Mutating a minibinder against ribosomal protein eL18

The binder covered a surface of lysine- and arginine-rich helices, an exposed tyrosine and a partly hydrophobic C-terminal tail. That surface belongs to large ribosomal subunit protein eL18 from an unclassified Candidatus Altiarchaeales archaeon.

Target sequence: MPRTHEYEDPTRLRLIEELKEAARKNNAKIWRAIAKELSRSRKNRCSVNIWKINRYTSKGDVVVVPGKLLGDGTLDHKVEIAAFRFTESAKKKIEAAGGCVRTIPELVKKNPKGSNVIIMG

Starting binder, 63 residues: DDRMYKEALSEMTPPDRRLLIRLRRLYERAVERDDPESKERARILKRMMFYLLNKYGFGGFII

Computed backbone of the complex, before any changes:
Amino acid sequence: MPRTHEYEDPTRLRLIEELKEAARKNNAKIWRAIAKELSRSRKNRCSVNIWKINRYTSKGDVVVVPGKLLGDGTLDHKVEIAAFRFTESAKKKIEAAGGCVRTIPELVKKNPKGSNVIIMG
Amino acid sequence: DDRMYKEALSEMTPPDRRLLIRLRRLYERAVERDDPESKERARILKRMMFYLLNKYGFGGFII
């Protein structure tokens, strides 16, 4: 596929608009903050590895990564995680620990105010 | 990186900003240990940070 100076990802752009609306509708700045992070250029968007999830979360915590979740490290407890993208190894490690993988829109629908959500960047 | 954390701090009153900074430091120390007391402290500190962030509409704990 040819590259232009800019690659427009319709899924990312739709998500950004959806998050901005959710933030306004629910008075929830968390979704605006996530939309802002997703709006950055590709090289400036966050990447988080499994080891950071493991270190900073406890069993049953809910996490959102406004970027890519990578599979480096081990996960020893169940967590619910939403991210813009997951590597296959990250998905497998989350599920093996008893947790679940969600899209960011699914998390917004489940928890519109974003209460008690850990933002990992 | 700490961009979202700094954004949250910038929206808080000075007392709340100082409190969040202190709570985050205590939380980071608590998560370094695996004993039951430290795990309970981490849980309590996390709830305190959620309360403070929710007051400003953030809803979430930023790491």

All structures and effects on binding came from computation, not experiment. Each mutant was compared with the parent sequence, meaning the best design up to that point.

1. R3K+V31Y changed binder residues resting against target R40 and Y56, respectively. Per the model, the pair probably impaired recognition of the target, and it was dropped. No reliable pose emerged to show why.

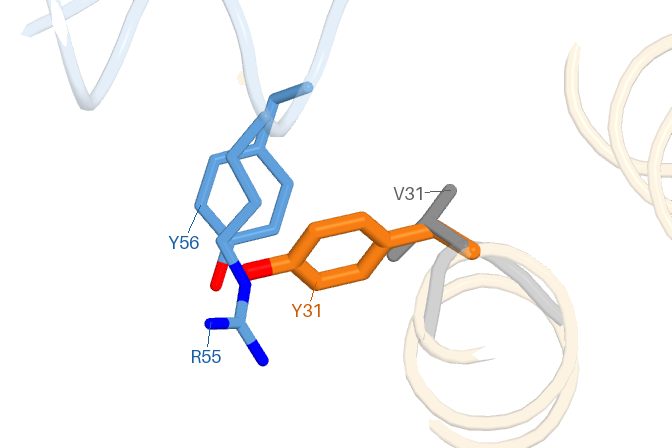
V31Y overlaid on the earlier pose near target R55 and Y56, with the old side chain gray, the new one orange and target residues blue. Here and below, any dashes link polar atoms that lie close in one sampled model; the text goes by what most predictions agree on, which may be fewer bonds.

2. R3K+K46R altered R3, beside the like charge of target R40, and K46, which hydrogen-bonded to target S58 and salt-bridged target D61. The predicted interaction was essentially undisturbed, and the parent sequence stayed. R46 kept both bonds, while K3 remained near target R40. Tolerance of K3 here suggested that bulky V31Y caused the previous loss.

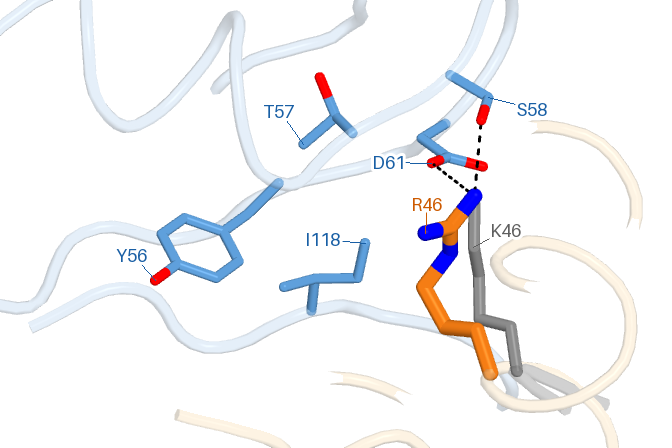
K46R near target S58 and D61.

3. F61Y+I63R changed two residues whose backbones paired with the target's tail; I63 also lay against target Y56 and M120. The computed effect was unfavorable for binding, and both were discarded. The pose was uncertain, but added polarity may have suited this hydrophobic stretch poorly.

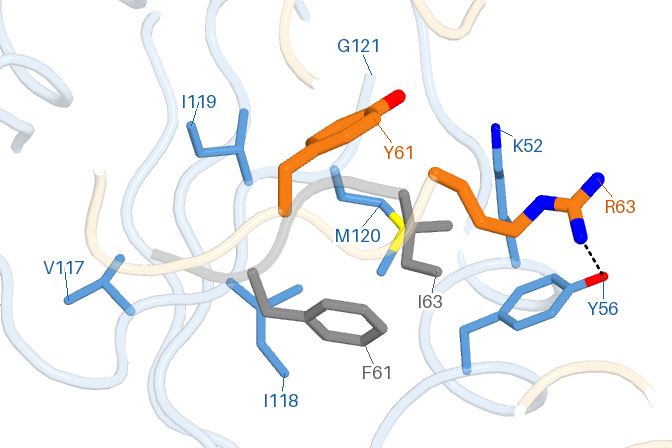
F61Y+I63R beside target Y56 and V117 through G121.

4. F61I+I63L put aliphatic side chains at the same tail-pairing positions. The predicted outcome for engagement was an improvement, and both were kept. L63 preserved the old contacts, I61 only grazed target V117 and I119, and binder G57 gained a backbone bond to target I30. These mixed changes did not clearly explain the gain.

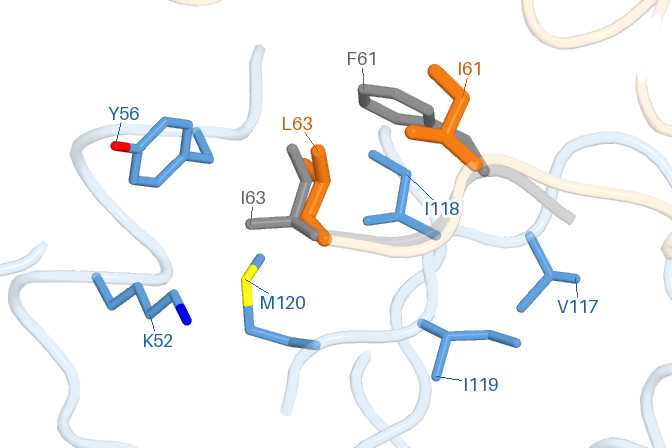
F61I+I63L beside target Y56 and V117 through M120.

5. G57D+F58Y+I61R replaced a glycine backbone-bonded to target K29 and I30, a ring against target K29, and an isoleucine skimming the target's tail. Introducing them sharply decreased predicted affinity, and none was retained. Without a dependable pose, the cause was unclear, though the new charges may have disrupted this closely fitted loop.

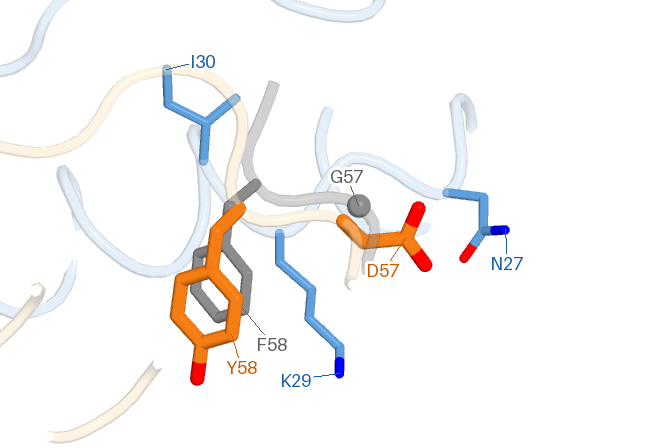
G57D+F58Y near target N27, K29 and I30.

6. D1S+N54R replaced an aspartate salt-bridged to target R40 and an asparagine brushing target S115. Modelled affinity climbed, and this became the parent sequence. S1 held no steady contact and R54 scarcely reached target N116. Packing shifted elsewhere, with binder I61 settling on target I118, but no clear cause stood out.

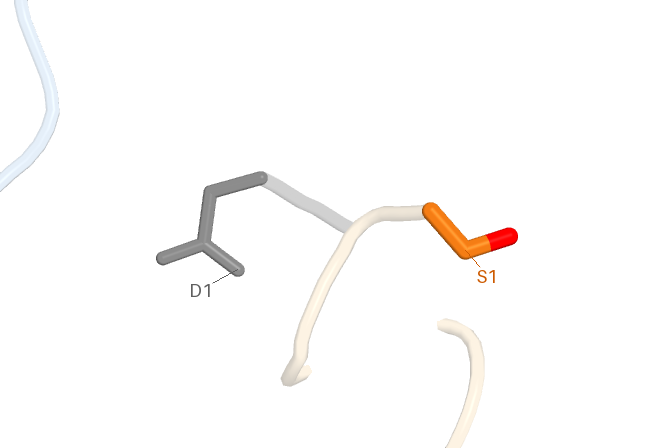
D1S, with the old binder overlaid on the new pose and no target residue close enough to draw.

7. Y27F+F58W changed a tyrosine hydrogen-bonded to the backbone of target Y56 and a phenylalanine against target K29. Per the model, recognition probably improved, and both were carried forward. F27 and binder E28 now packed against target Y56, with E28 also hydrogen-bonding to it, while W58 spanned target K29, A33 and I119. Broader nonpolar contact at either site may have helped.

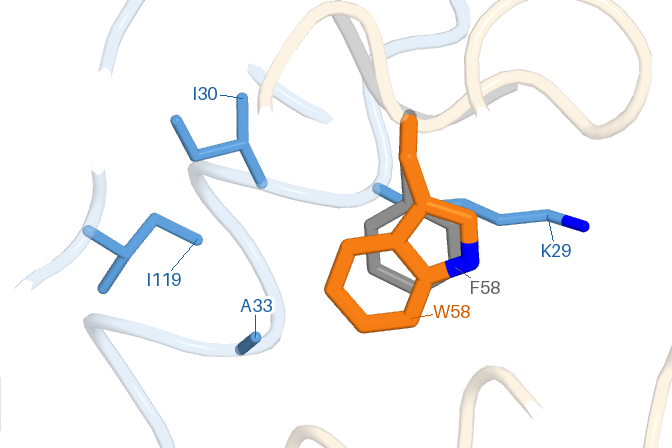
F58W among target K29, I30, A33 and I119.

8. E28D+G59N shortened the glutamate holding target Y56 and replaced a glycine backbone-bonded to target N116. The computed interaction was about the same, so neither was adopted. D28 nearly lost target Y56, whereas N59 added a hydrogen bond to the backbone of target K113. A loss and a gain may have cancelled.

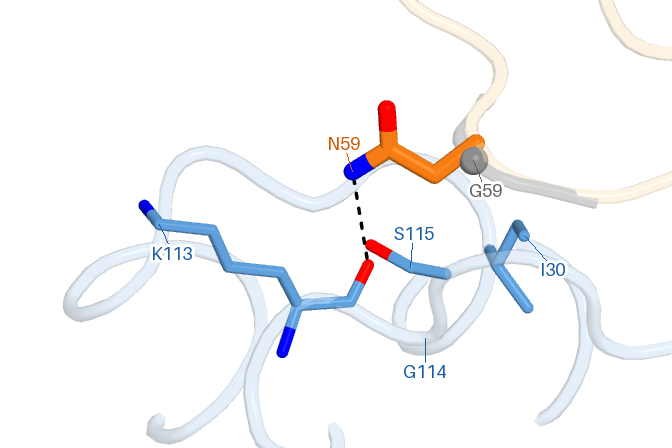
G59N near target K113, G114 and S115.

9. V31L+I62V varied the valine against target R55 and Y56 and the isoleucine against target I119. The predicted effect was neutral, leaving the parent sequence in place. Both replacements kept those partners, suggesting room for small changes in aliphatic size.

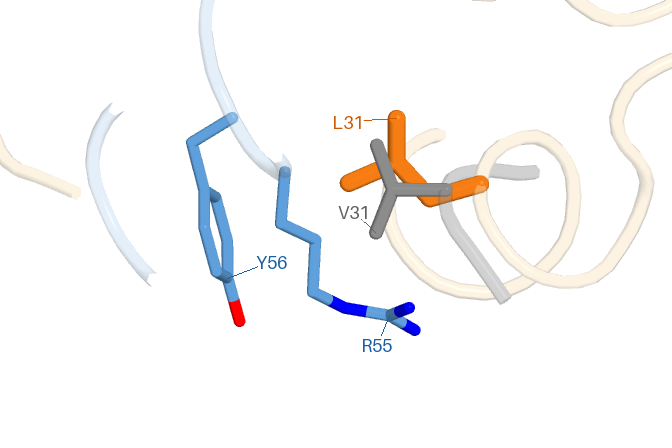
V31L beside target R55 and Y56.

10. Y56Q+G60F changed the binder's own Y56, whose backbone bonded to target K29, and a glycine lightly touching target G114 and V117. Modelled engagement showed no real change, and the pair was set aside. F60 reached target K29, I30 and I119, but binder positions 11, 56 and 57 lost contacts with target K29, perhaps offsetting the new packing.

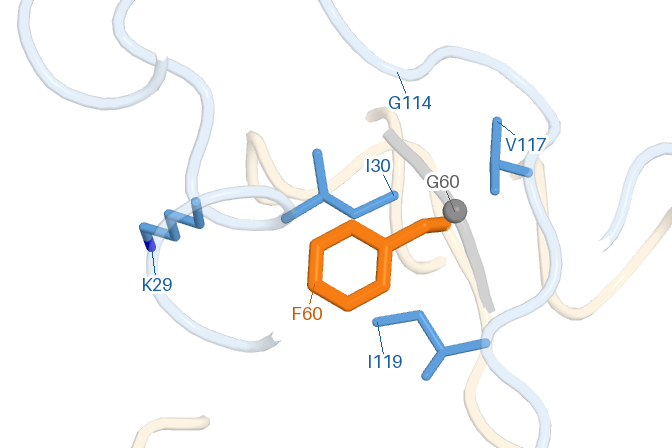
G60F among target K29, I30, V117 and I119.

11. M4F+G60F paired the same glycine mutation with replacement of a methionine lying across target A33, E37 and I119. Introducing them left predicted affinity about unchanged, and neither was kept. F60 again packed broadly, but F4 retained only target E37. This may have been another trade, or F60 may simply have added little.

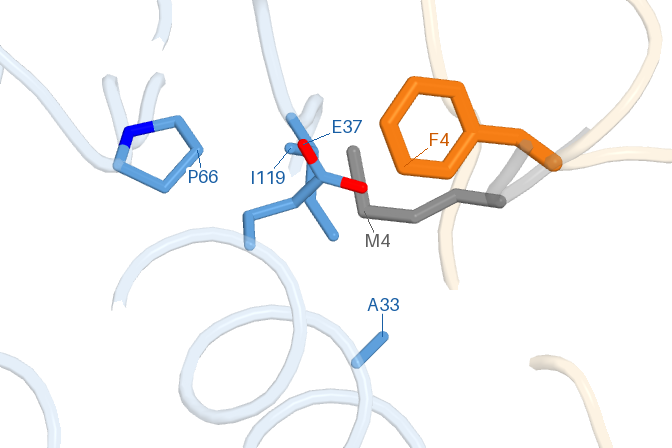
M4F near target A33, E37, P66 and I119.

12. V31L+I62M revisited the residues contacting target R55 and Y56, and target I119. Computed affinity was preserved, and the parent sequence stood. L31 kept its partners while M62 hardly met target I119, suggesting that packing from position 62 mattered little.

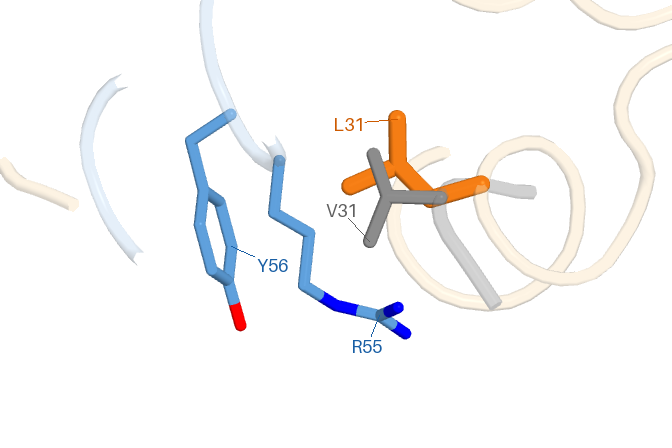
V31L next to target R55 and Y56.

13. Y5F+Y51P+G59N replaced two tyrosines lacking steady target contacts and the glycine bonded to target N116. Per the model, recognition was probably enhanced, and all three were adopted. N59 kept that backbone bond and again reached the backbone of target K113; F5 and P51 made no lasting contact. The added bond may have helped, but proline could also have reshaped the third helix, so credit remained unassigned.

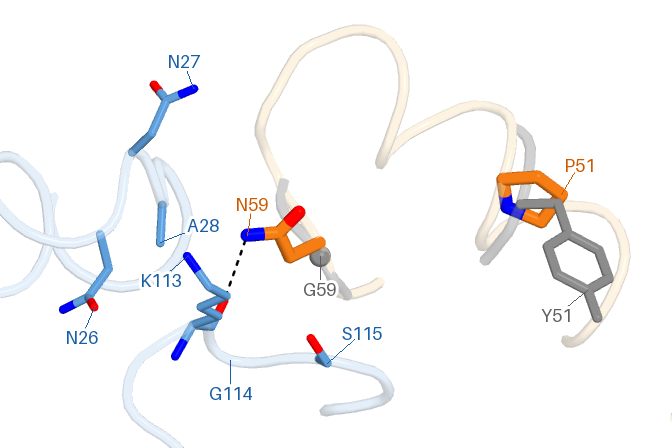
G59N+Y51P with target N26 through A28 and K113 through S115.

14. E28L+R43T changed the glutamate that packed against and hydrogen-bonded to target Y56, and an arginine grazing target S58. The predicted interaction was severely undermined, and the mutant was dropped. L28 kept the packing without the bond, and T43 remained marginal. Losing that bond, or a positive charge in the vicinity of target D61, may have been responsible.

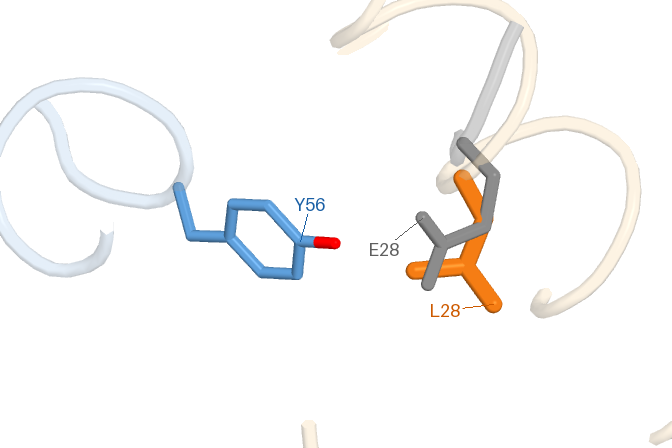
E28L beside target Y56.

15. P15E+G57Y replaced a proline with no stable target contact and the glycine backbone-bonded to target K29. The computed effect was favorable for binding, and both entered the parent sequence. Y57 kept the bond and lay against target N27 and K29, while E15 found no partner. Binder E11 gained a salt bridge to target R32, and W58 a backbone bond to target I30. The new ring plausibly helped seat the loop, although P15E could have acted indirectly.

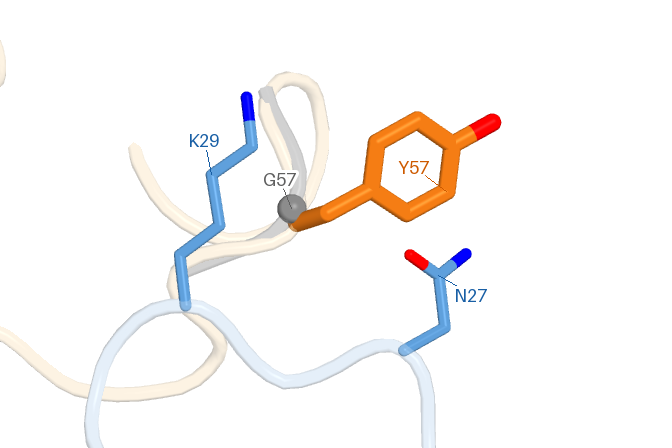
G57Y beside target N27 and K29.

16. R43E+Y57G reversed the charge near target S58 and removed the ring from target N27 and K29. The predicted outcome for engagement was a large loss, and both were rejected. E43 hydrogen-bonded to target S58 but sat near the negative target D61. Binder E28 also lost target Y56, and E11 lost target R32. Repulsion probably compounded the missing packing.

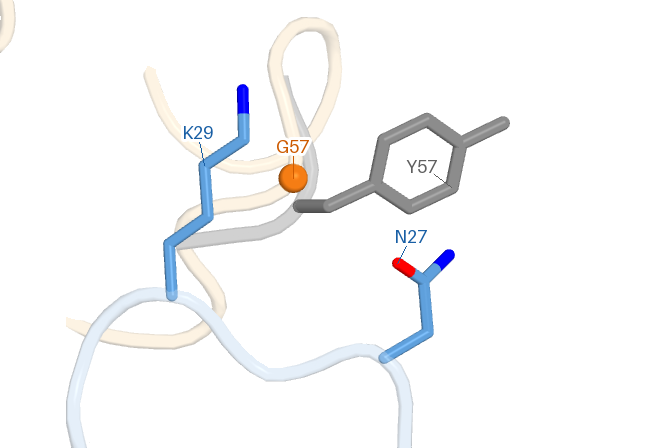
Y57G near target N27 and K29.

17. Y57G+I62V removed the same ring and shortened an isoleucine that by now only brushed target I119. Introducing them decreased modelled affinity, so the parent sequence remained. V62 packed against target I119, but G57 made only faint contact, and the bonds to target I30 and R32 disappeared. Since I62V had been tolerated earlier, losing the tyrosine was the likelier cause.

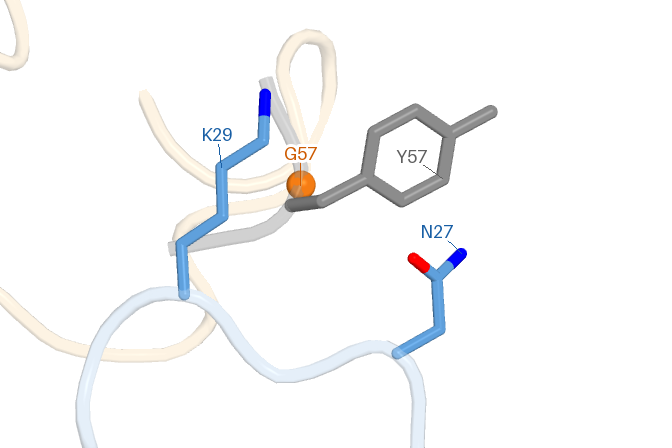
Y57G with target N27 and K29.

18. E28D+Y57G shortened the glutamate bonded to target Y56 and took the ring off target N27 and K29. Predicted affinity fell steeply, and neither was kept. G57 retained its backbone bond to target K29, but D28 scarcely reached target Y56. The larger fall than in mutant 17 suggested that glutamate's reach mattered, a cost G59N may have masked in mutant 8.

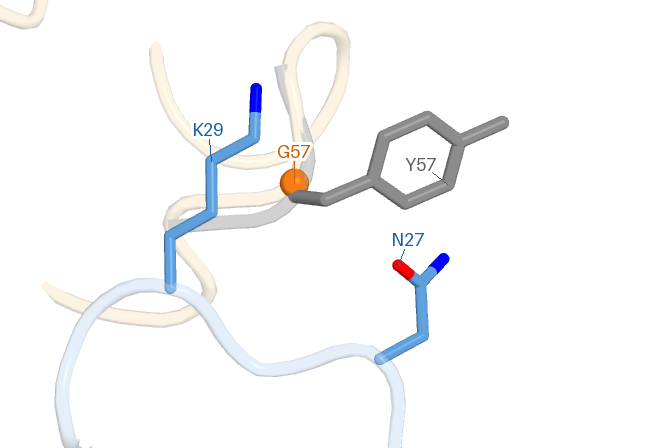
Y57G alongside target N27 and K29.

The best design was mutant 15, predicted to bind far better than the start, with a confidently modelled interface. It carried D1S+Y5F+P15E+Y27F+Y51P+N54R+G57Y+F58W+G59N+F61I+I63L.

Final sequence: SDRMFKEALSEMTPEDRRLLIRLRRLFERAVERDDPESKERARILKRMMFPLLRKYYWNGIIL

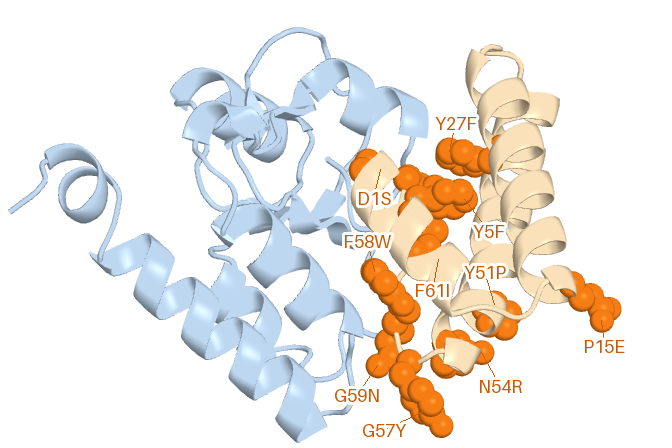
The final complex, with the target pale blue, the binder pale orange and side chains that differ from the start as orange spheres.

The predictions favored a binder whose C-terminal loop made backbone bonds to both the target's tail and target K29 and I30. That loop did best with aromatic Y57 and W58 around target K29, N59 reaching the backbone of target K113, and aliphatic residues at 61 and 63. Around target Y56, the favored set was nonpolar F27, a modest aliphatic residue at 31, and E28, long enough to hydrogen-bond. Binder E7 and E11, never varied, met target K29, R32 and K36, while lysine or arginine at 46 paired with target D61. Position 62 appeared tolerant, and phenylalanine at 60 brought no net gain.

The predictions disfavored tyrosine at 31, charged residues at 57, 61 or 63, a return to glycine at 57, loss of the E28 hydrogen bond, and threonine or glutamate in place of R43. Because every mutant combined mutations, each of these single-position preferences remained an inference.